Shaping a nanobody against a Rugamonas Cache domain

A tryptophan on one strand of the target, a Single Cache domain 2-containing protein from Rugamonas, is the landmark of this site. It offers a binder both a broad aromatic face and the chance of a hydrogen bond. Around it lie a second tryptophan, prolines, histidines and a long loop that mixes leucines with polar residues. Every structure described here, and every effect on binding, is predicted by computation rather than measured.

Target sequence: MATGRRSALRRLMLAAAALAPALPLSAAPATTADNGTAERTLALVRRAVAHLQQVGPQRAFADFSDPRGAFVDGTLYIAVNDAVSGVNLAHGLTPKVVGNSLLELQDSDGVFVIKKLIAVGNSPNHRGWIEYKWPHPLSHQWQRKRAYTERVGGVLVTSGYFP

Starting nanobody sequence: QVQLAESGGGLVQPGGSLRLSCSASGGTKRIAQLGWYRQAPGKQRELVASIMLLMSGVTNYADSVKGRFTISRDNVEKRVYLEMNNLKPEDTAVYYCNALSNGKNYWGQGTQVTVSS

The predicted pose of the binder on its target:
Amino acid sequence: MATGRRSALRRLMLAAAALAPALPLSAAPATTADNGTAERTLALVRRAVAHLQQVGPQRAFADFSDPRGAFVDGTLYIAVNDAVSGVNLAHGLTPKVVGNSLLELQDSDGVFVIKKLIAVGNSPNHRGWIEYKWPHPLSHQWQRKRAYTERVGGVLVTSGYFP
Amino acid sequence: QVQLAESGGGLVQPGGSLRLSCSASGGTKRIAQLGWYRQAPGKQRELVASIMLLMSGVTNYADSVKGRFTISRDNVEKRVYLEMNNLKPEDTAVYYCNALSNGKNYWGQGTQVTVSS
């Protein structure tokens, strides 16, 4: 994991000491810092559910699937899955997954992630938290993820963070 | 629907190497994951290695093969490979290429790998 550091200043003998850029090393904001929180995850799912109910599935799913849109927040994004088939209907990080079912996908511990989401969506409260392993968007390593899912009609609206 | 064809199996001595290849044809646009499973006589089919194509390219390996096997893919030719090094007798099995596409698993016919002195 490399952060860009300004490392070599070998021209000090050209500048008077009063002109030396004694800049504090203000690293550019690192893109690695925002793994999310439970509170932000829940808030994002609730906002996505409200949006879906307000504008309908066609517009909402397009908005959720925009990687630069209002429903992506650091590593937090919205995924929507059919609550029966598991087919992805929207995905804020990887829109190319839309139209695919990952029902039989196992995480690095053998957990069927989408089946687990469906089970929570079909529970009496139609919502809740689950844990599984998922590739982190920056490190590309399987890491523990906590996801919140809520069923709305026939779909599951999900986001998650990396604790 | 996806059709898979494996090649590269054979007989090898312990410590040897093999490279398996799998070509995918048919509706391959929607392949979310490619992988290799194996089945030894009298045992259940088990995951060996997989690569998640649509969601970051991350790989997953069975503990028994970590550090010895490497899965890779050729995006242009729709192939997946399994490089198997330091082979052991317990790696003897039929190896199957697998694709997860649109909620379904597709399987090749299998290729035999035999590790024996």
């Amino acid at each position: 994991m490399a952060t860009g550091r300004r490392s070599a200043l070998r021209r000090l003998m050209l500048a008077a000491a009063a002109l030396a850029p004694a800049l504090p090393l203000s690293a550019a904001p690192a893109t690695t810092a925002d793994n999310g929180t439970a509170e932000r995850t829940l808030a994002l799912v609730r906002r996505a559910v409200a949006h879906l109910q307000q504008v309908g599935p066609q517009r909402a799913f397009a908005d959720f699937s925009d990687p630069r849109g209002a429903f992506v927040d650091g590593t937090l994004y919205i995924a929507v899955n059919d609550a029966v088939s598991g087919v992805n209907l929207a995905h804020g990080l990887t829109p190319k997954v839309v139209g695919n079912s990952l029902l039989e996908l196992q995480d690095s511990d053998g957990v069927f992630v989408i089946k687990k989401l469906i089970a929570v969506g079909n529970s009496p409260n139609h919502r809740g938290w689950i844990e599984y392993k998922w590739p982190h968007p920056l490190s590309h390593q399987w890491q523990r993820k906590r996801a919140y899912t809520e069923r709305v009609g026939g779909v599951l609206v999900t986001s998650g963070y990396f604790p | 629907q996806v059709q898979l064809a494996e090649s590269g199996g054979g007989l090898v001595q312990p410590g040897g190497s093999l490279r398996l290849s799998c070509s995918a044809s048919g509706g391959t646009k929607r392949i979310a994951q490619l992988g290799w499973y194996r089945q030894a006589p009298g045992k259940q089919r088990e995951l060996v290695a997989s690569i998640m194509l649509l969601m970051s390219g991350v790989t997953n390996y069975a503990d028994s093969v970590k550090g010895r096997f490497t899965i890779s893919r050729d995006n242009v030719e729709k192939r997946v490979y399994l490089e198997m090094n330091n082979l052991k007798p317990e790696d003897t099995a039929v190896y199957y290429c697998n694709a997860l596409s649109n909620g379904k698993n597709y399987w090749g016919q299998g290729t035999q790998v035999t590790v024996s002195s």

Residues are numbered sequentially along each chain, not by an antibody scheme. The landmark is the target's W142, which the starting nanobody meets with its CDR2 loop. Binder M52 lies against target W142 and L105, V58 against target W142, P135 and H140, and the backbone of T59 forms a hydrogen bond to W142. In the same loop, L54 and M55 cover target V97, and M55 also reaches W134. Framework N60 rests on target S108. From CDR3, L100 meets target L102, E104 and L105, while G103 shares a backbone hydrogen bond with target S101. This nanobody is the first running best.

The first design makes the CDR2 edit S56->Y, and the predicted effect is positive. The serine only grazes target H140, whereas the tyrosine lies against P135, P137 and H140. Elsewhere, binder M52 gains target W134 and binder L100 loses target L102. Aromatic rings pair well with the rings of proline and histidine, which probably accounts for the gain. Y56 is carried forward.

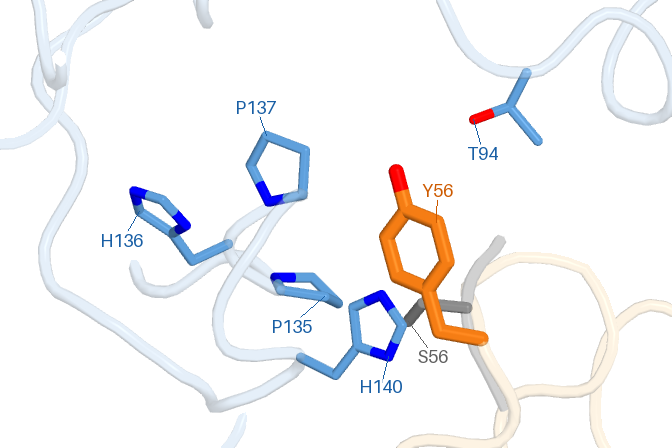
S56->Y, with the old side chain in gray, the new one in orange, and target T94, P135, H136, P137 and H140 in blue. Here and below, any dashes link polar atoms that lie close in one sampled model; some don't hold up in repeat predictions, and the text doesn't count them.

With R30->K in CDR1, the modelled interaction is essentially unchanged. The arginine brushes target N100, and the lysine brushes G99 and N100. One long, positive side chain replaces another at the rim of the interface, where little seems to depend on it. The running best keeps R30.

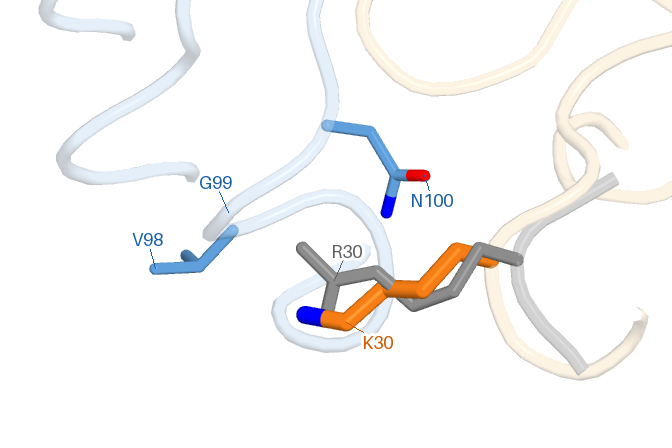
R30->K beside target V98, G99 and N100.

Y56->H gives a poorer predicted binder. Histidine keeps the contact with target H140 but gives up P135 and P137. The nanobody also shifts, its M52 leaving target W134 and its M55 leaving P135. The smaller, more polar ring apparently cannot cover the prolines as tyrosine does, and Y56 stays.

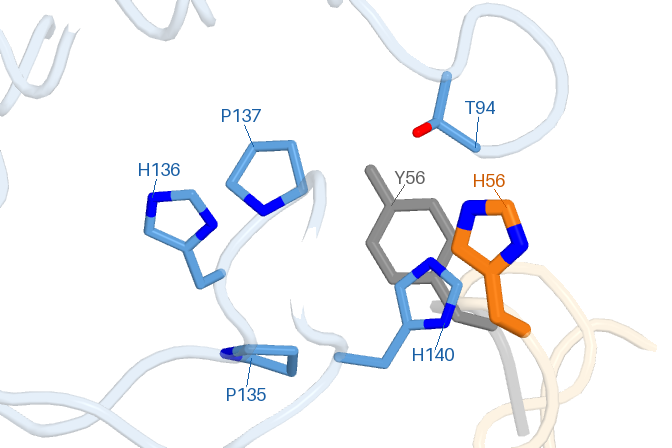
Y56->H with target T94, P135, H136, P137 and H140.

The edit R30->T has a neutral predicted effect. Threonine, like arginine, only skims target N100. Binder M52 trades target W134 for P135, and binder L54 loses N100. Since both length and charge can go without consequence, position 30 probably contributes little. The edit is not kept.

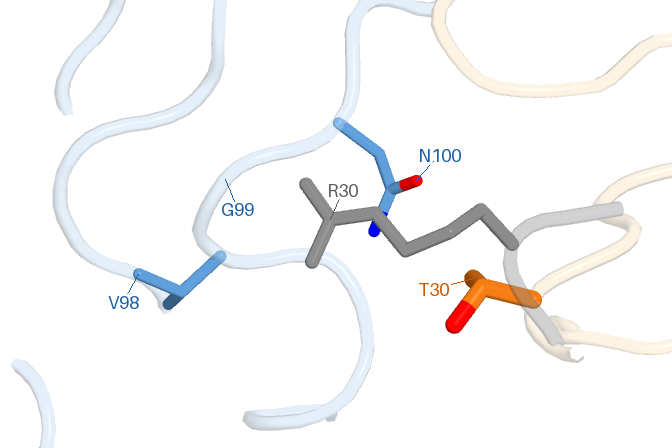
R30->T near target V98, G99 and N100.

After Q33->R, also in CDR1, the nanobody is less likely to bind, by the model. The glutamine lightly touches target L105, while the arginine finds no lasting partner. The binder moves on the site, and its M52 and N60 come away from target W134 and S108, respectively. A long, charged side chain may be hard to accommodate beside a leucine. Q33 remains.

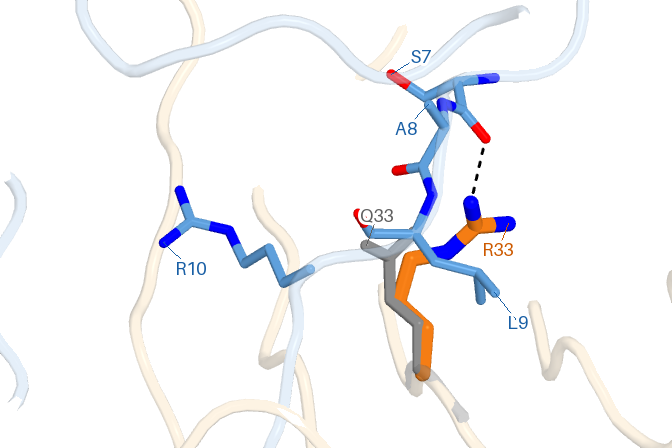
Q33->R, with the old binder laid onto the new pose and target S7, A8, L9 and R10 drawn.

M52->W in CDR2 leaves predicted binding about level. Methionine contacts target L105, W134 and W142, whereas tryptophan sits against L102 and L105. Hydrogen bonds appear from binder N60 to the backbone of target Q106, and from the backbone of binder G103 to target N100. In exchange, binder L54, V58 and N60 lose their packing against target N100, H140 and S108, respectively. Gains and losses seem to cancel, and the running best retains M52.

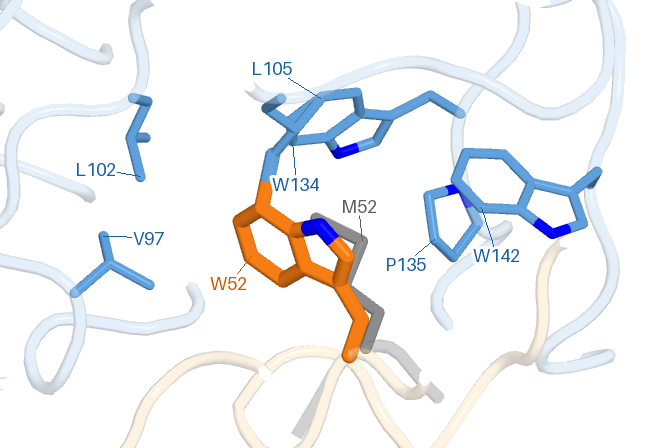
M52->W among target V97, L102, L105, W134, P135 and W142.

The modelled interaction gets weaker with V58->L in CDR2. Valine fits against target P135, H140 and W142. Leucine keeps P135 and W142 but meets Q141 in place of H140. Both side chains are hydrophobic, so the likely issue is shape: leucine is longer and branches farther from the backbone. V58 is kept.

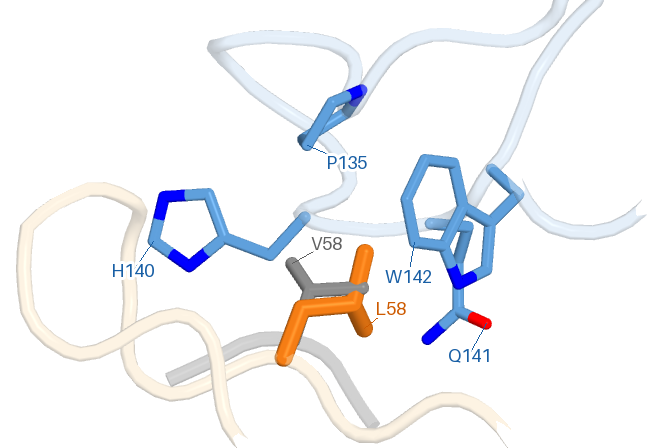
V58->L against target P135, H140, Q141 and W142.

L54->W, in the same loop, makes a better predicted binder. Leucine lies against target K96, V97 and N100, a partly polar set of neighbours. Tryptophan rests on V97 and L102, both hydrophobic. Its broad ring plausibly buries this nonpolar patch well enough to outweigh the loss of contact between binder M52 and target W134. The running best now carries W54 and Y56.

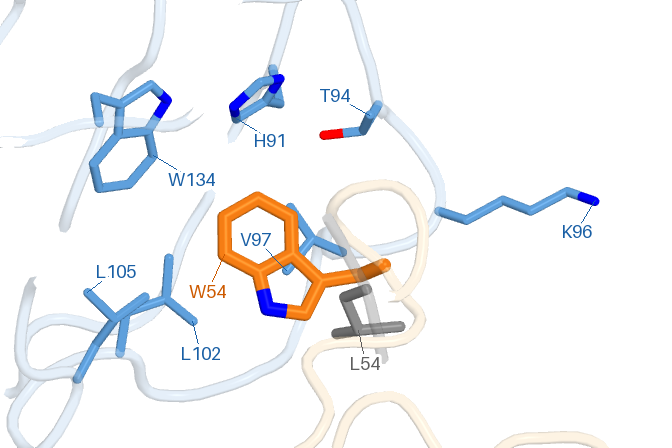
L54->W with target H91, T94, K96, V97, L102, L105 and W134.

For Y56->F, the predicted effect is negative. Phenylalanine meets target P135, P137 and H140 just as tyrosine does, so the contacts do not explain the difference. Taken with the serine and histidine designs, the result suggests that both the six-membered ring and its hydroxyl matter, although no hydrogen-bond partner for that hydroxyl is evident. The tyrosine is retained.

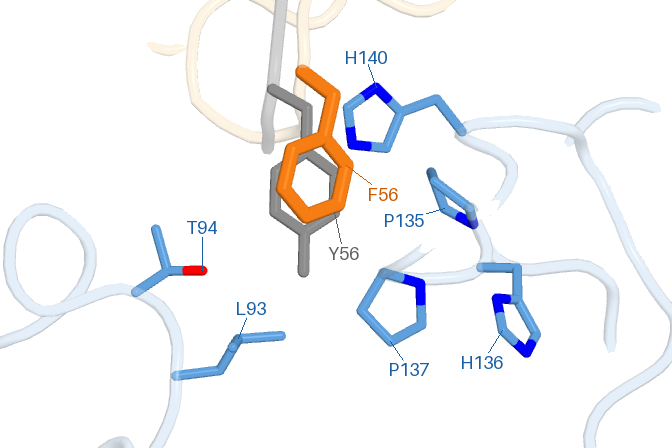
Y56->F beside target L93, T94, P135, H136, P137 and H140.

A design carrying V58->F is far less likely to bind, by the model. Valine nestles against target P135, H140 and W142, but with phenylalanine the nanobody cannot be placed reliably, so its contacts are unknown. The ring may simply be too large for a space where leucine already fares poorly. The edit is dropped.

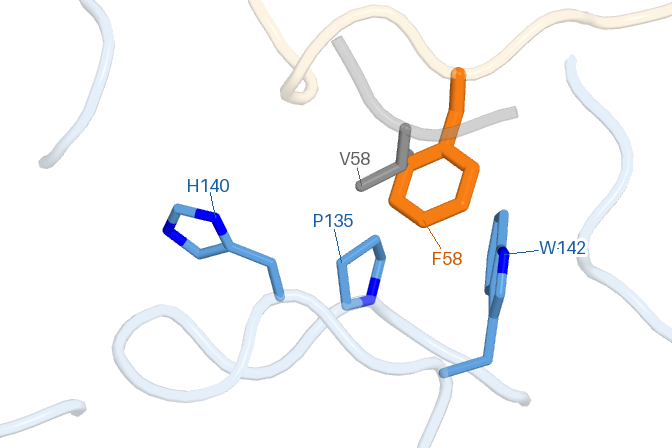
V58->F with target P135, H140 and W142.

In CDR3, L100->I weakens the modelled interaction. The leucine has no stable target contact in the running best, and the isoleucine only grazes target N100. These contacts offer no clear cause, though branching next to the backbone could alter the shape of the loop. The binder keeps L100.

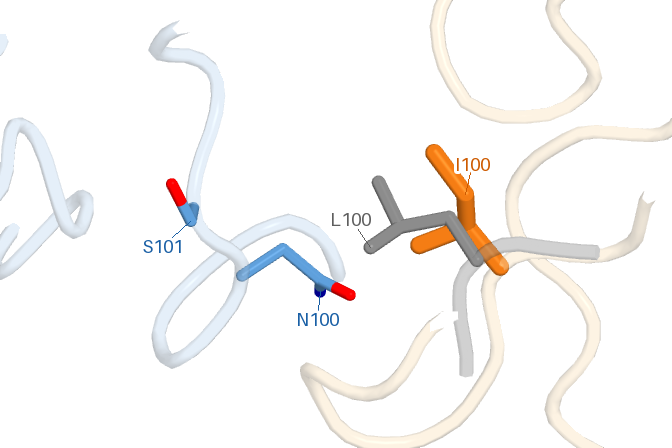
L100->I near target N100 and S101.

G103->D, also in CDR3, has a strongly negative predicted effect. Glycine lightly touches target S101. Aspartate holds no consistent contact, and the nanobody adopts a different pose. A negative charge held close to the backbone may be incompatible with the way this loop approaches the target. G103 stays.

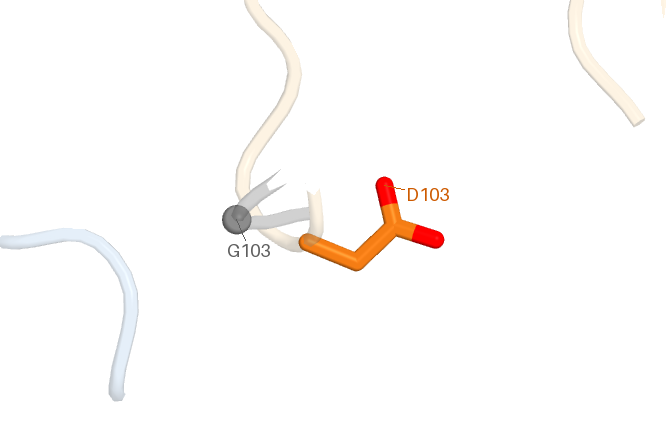
G103->D, with the old binder laid onto the new pose and no target residue close enough to be drawn.

With W54->K, the nanobody becomes a poorer predicted binder. The tryptophan's packing against target V97 and L102 gives way to glancing contacts with T94, K96 and N100. Lysine leaves the hydrophobic patch and brings a positive charge near the target's own K96, either of which could be costly. W54 remains in place.

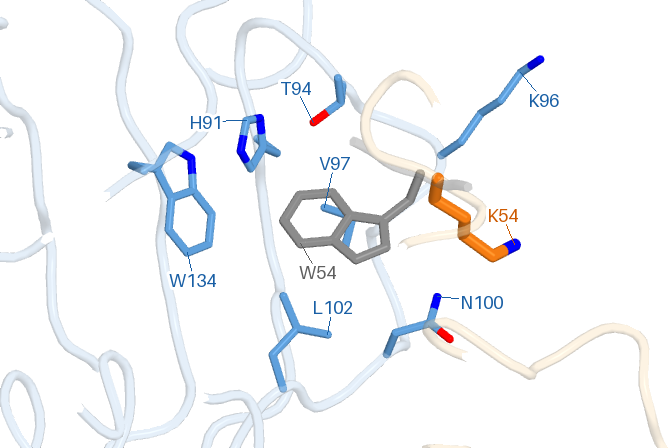
W54->K among target H91, T94, K96, V97, N100, L102 and W134.

G103->E makes binding less likely, by the model. Where glycine skims target S101, glutamate reaches V87. The backbone of binder N102 gains a hydrogen bond to target N100, but binder Y56 slips off target P135. Glutamate does less harm than aspartate, perhaps because its longer chain has more freedom to position the charge. The running best is unchanged.

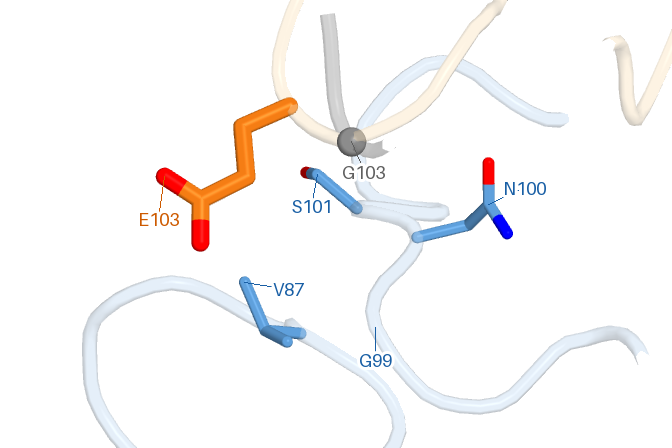
G103->E beside target V87, G99, N100 and S101.

The edit V58->L returns, now in a binder carrying W54, and the modelled interaction gets much weaker. Leucine again contacts target P135 and W142 and loses the H140 contact that valine makes, this time without gaining Q141. A penalty in both backgrounds supports the idea of a tight space, although the contacts do not settle why it is larger here. V58 is again retained.

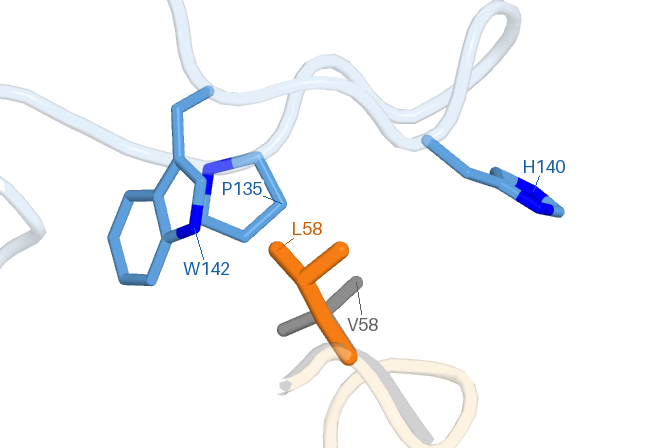
V58->L against target P135, H140 and W142.

G103->L is neither a better nor a poorer predicted binder. Leucine replaces the faint contact with target S101 by packing against V87, G99 and N100. As with glutamate, the backbone of binder N102 bonds to target N100 and binder Y56 loses target P135. The comparison suggests that bulk is tolerable here and that the acidic residues suffer from their charge. The added contacts bring no net advantage, and glycine stays.

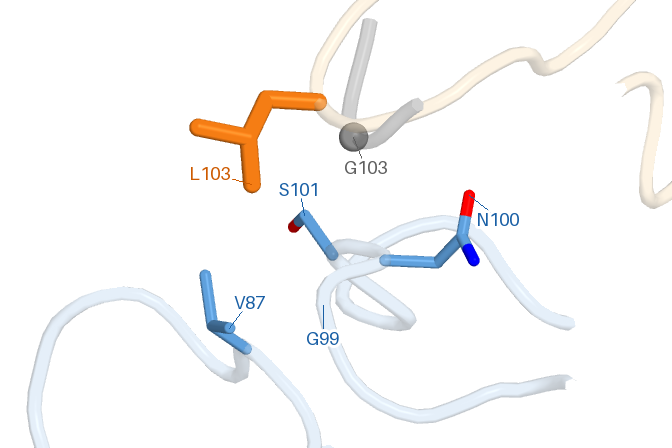
G103->L with target V87, G99, N100 and S101.

With A32->I in CDR1, the modelled interaction gets stronger. Alanine makes no persistent contact, while isoleucine reaches target V97 and N100. Binder W54 also rests on V97, so the larger side chain probably fills a gap at the edge of the same hydrophobic patch. I32 is carried forward.

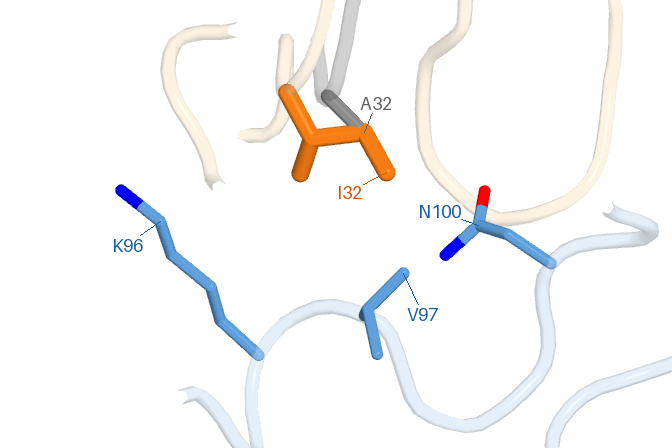
A32->I beside target K96, V97 and N100.

The best design overall is A32->I/L54->W/S56->Y, a far better predicted binder than the starting nanobody, with a confidently modelled interface.

Final nanobody sequence: QVQLAESGGGLVQPGGSLRLSCSASGGTKRIIQLGWYRQAPGKQRELVASIMLWMYGVTNYADSVKGRFTISRDNVEKRVYLEMNNLKPEDTAVYYCNALSNGKNYWGQGTQVTVSS

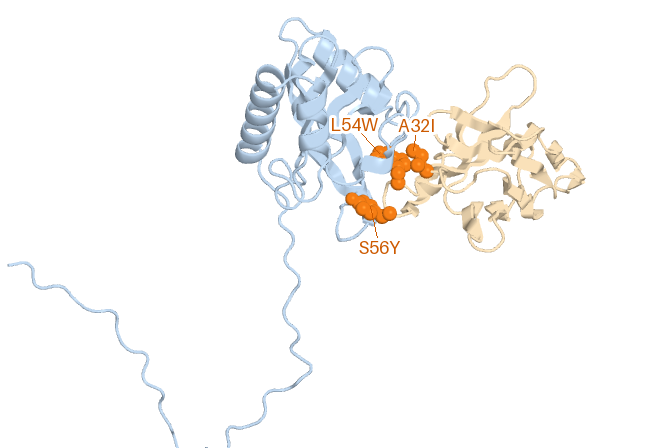
The whole final complex, with the target in pale blue, the binder in pale orange and the side chains that differ from the start as orange spheres.

The predictions favor a binder whose CDR2 covers two neighbouring surfaces of this target. The hydrophobic patch of target V97, L102 and W134 suits a broad aromatic at binder position 54, with an isoleucine at 32 against target V97 and N100. The ring-rich surface of target P135, P137, H140 and W142 suits a tyrosine at binder position 56 and a compact valine at 58. Binder M52 spans target L105 and W142, where a tryptophan is tolerated without benefit, and M55 spans W134 and P135.

Around this core, modelled hydrogen bonds run from the backbones of binder T59 and G103 to target W142 and N100, respectively, and from framework N60 and K66 to the target backbone between Q106 and S108. Binder L47 and L100 add packing against target Q106 and N100. Binder position 30 appears permissive, accepting lysine or threonine. The predictions disfavor larger side chains at 58, histidine or phenylalanine at 56, isoleucine at 100, and the charged residues tried near the interface: arginine at 33, lysine at 54, and either acid at 103.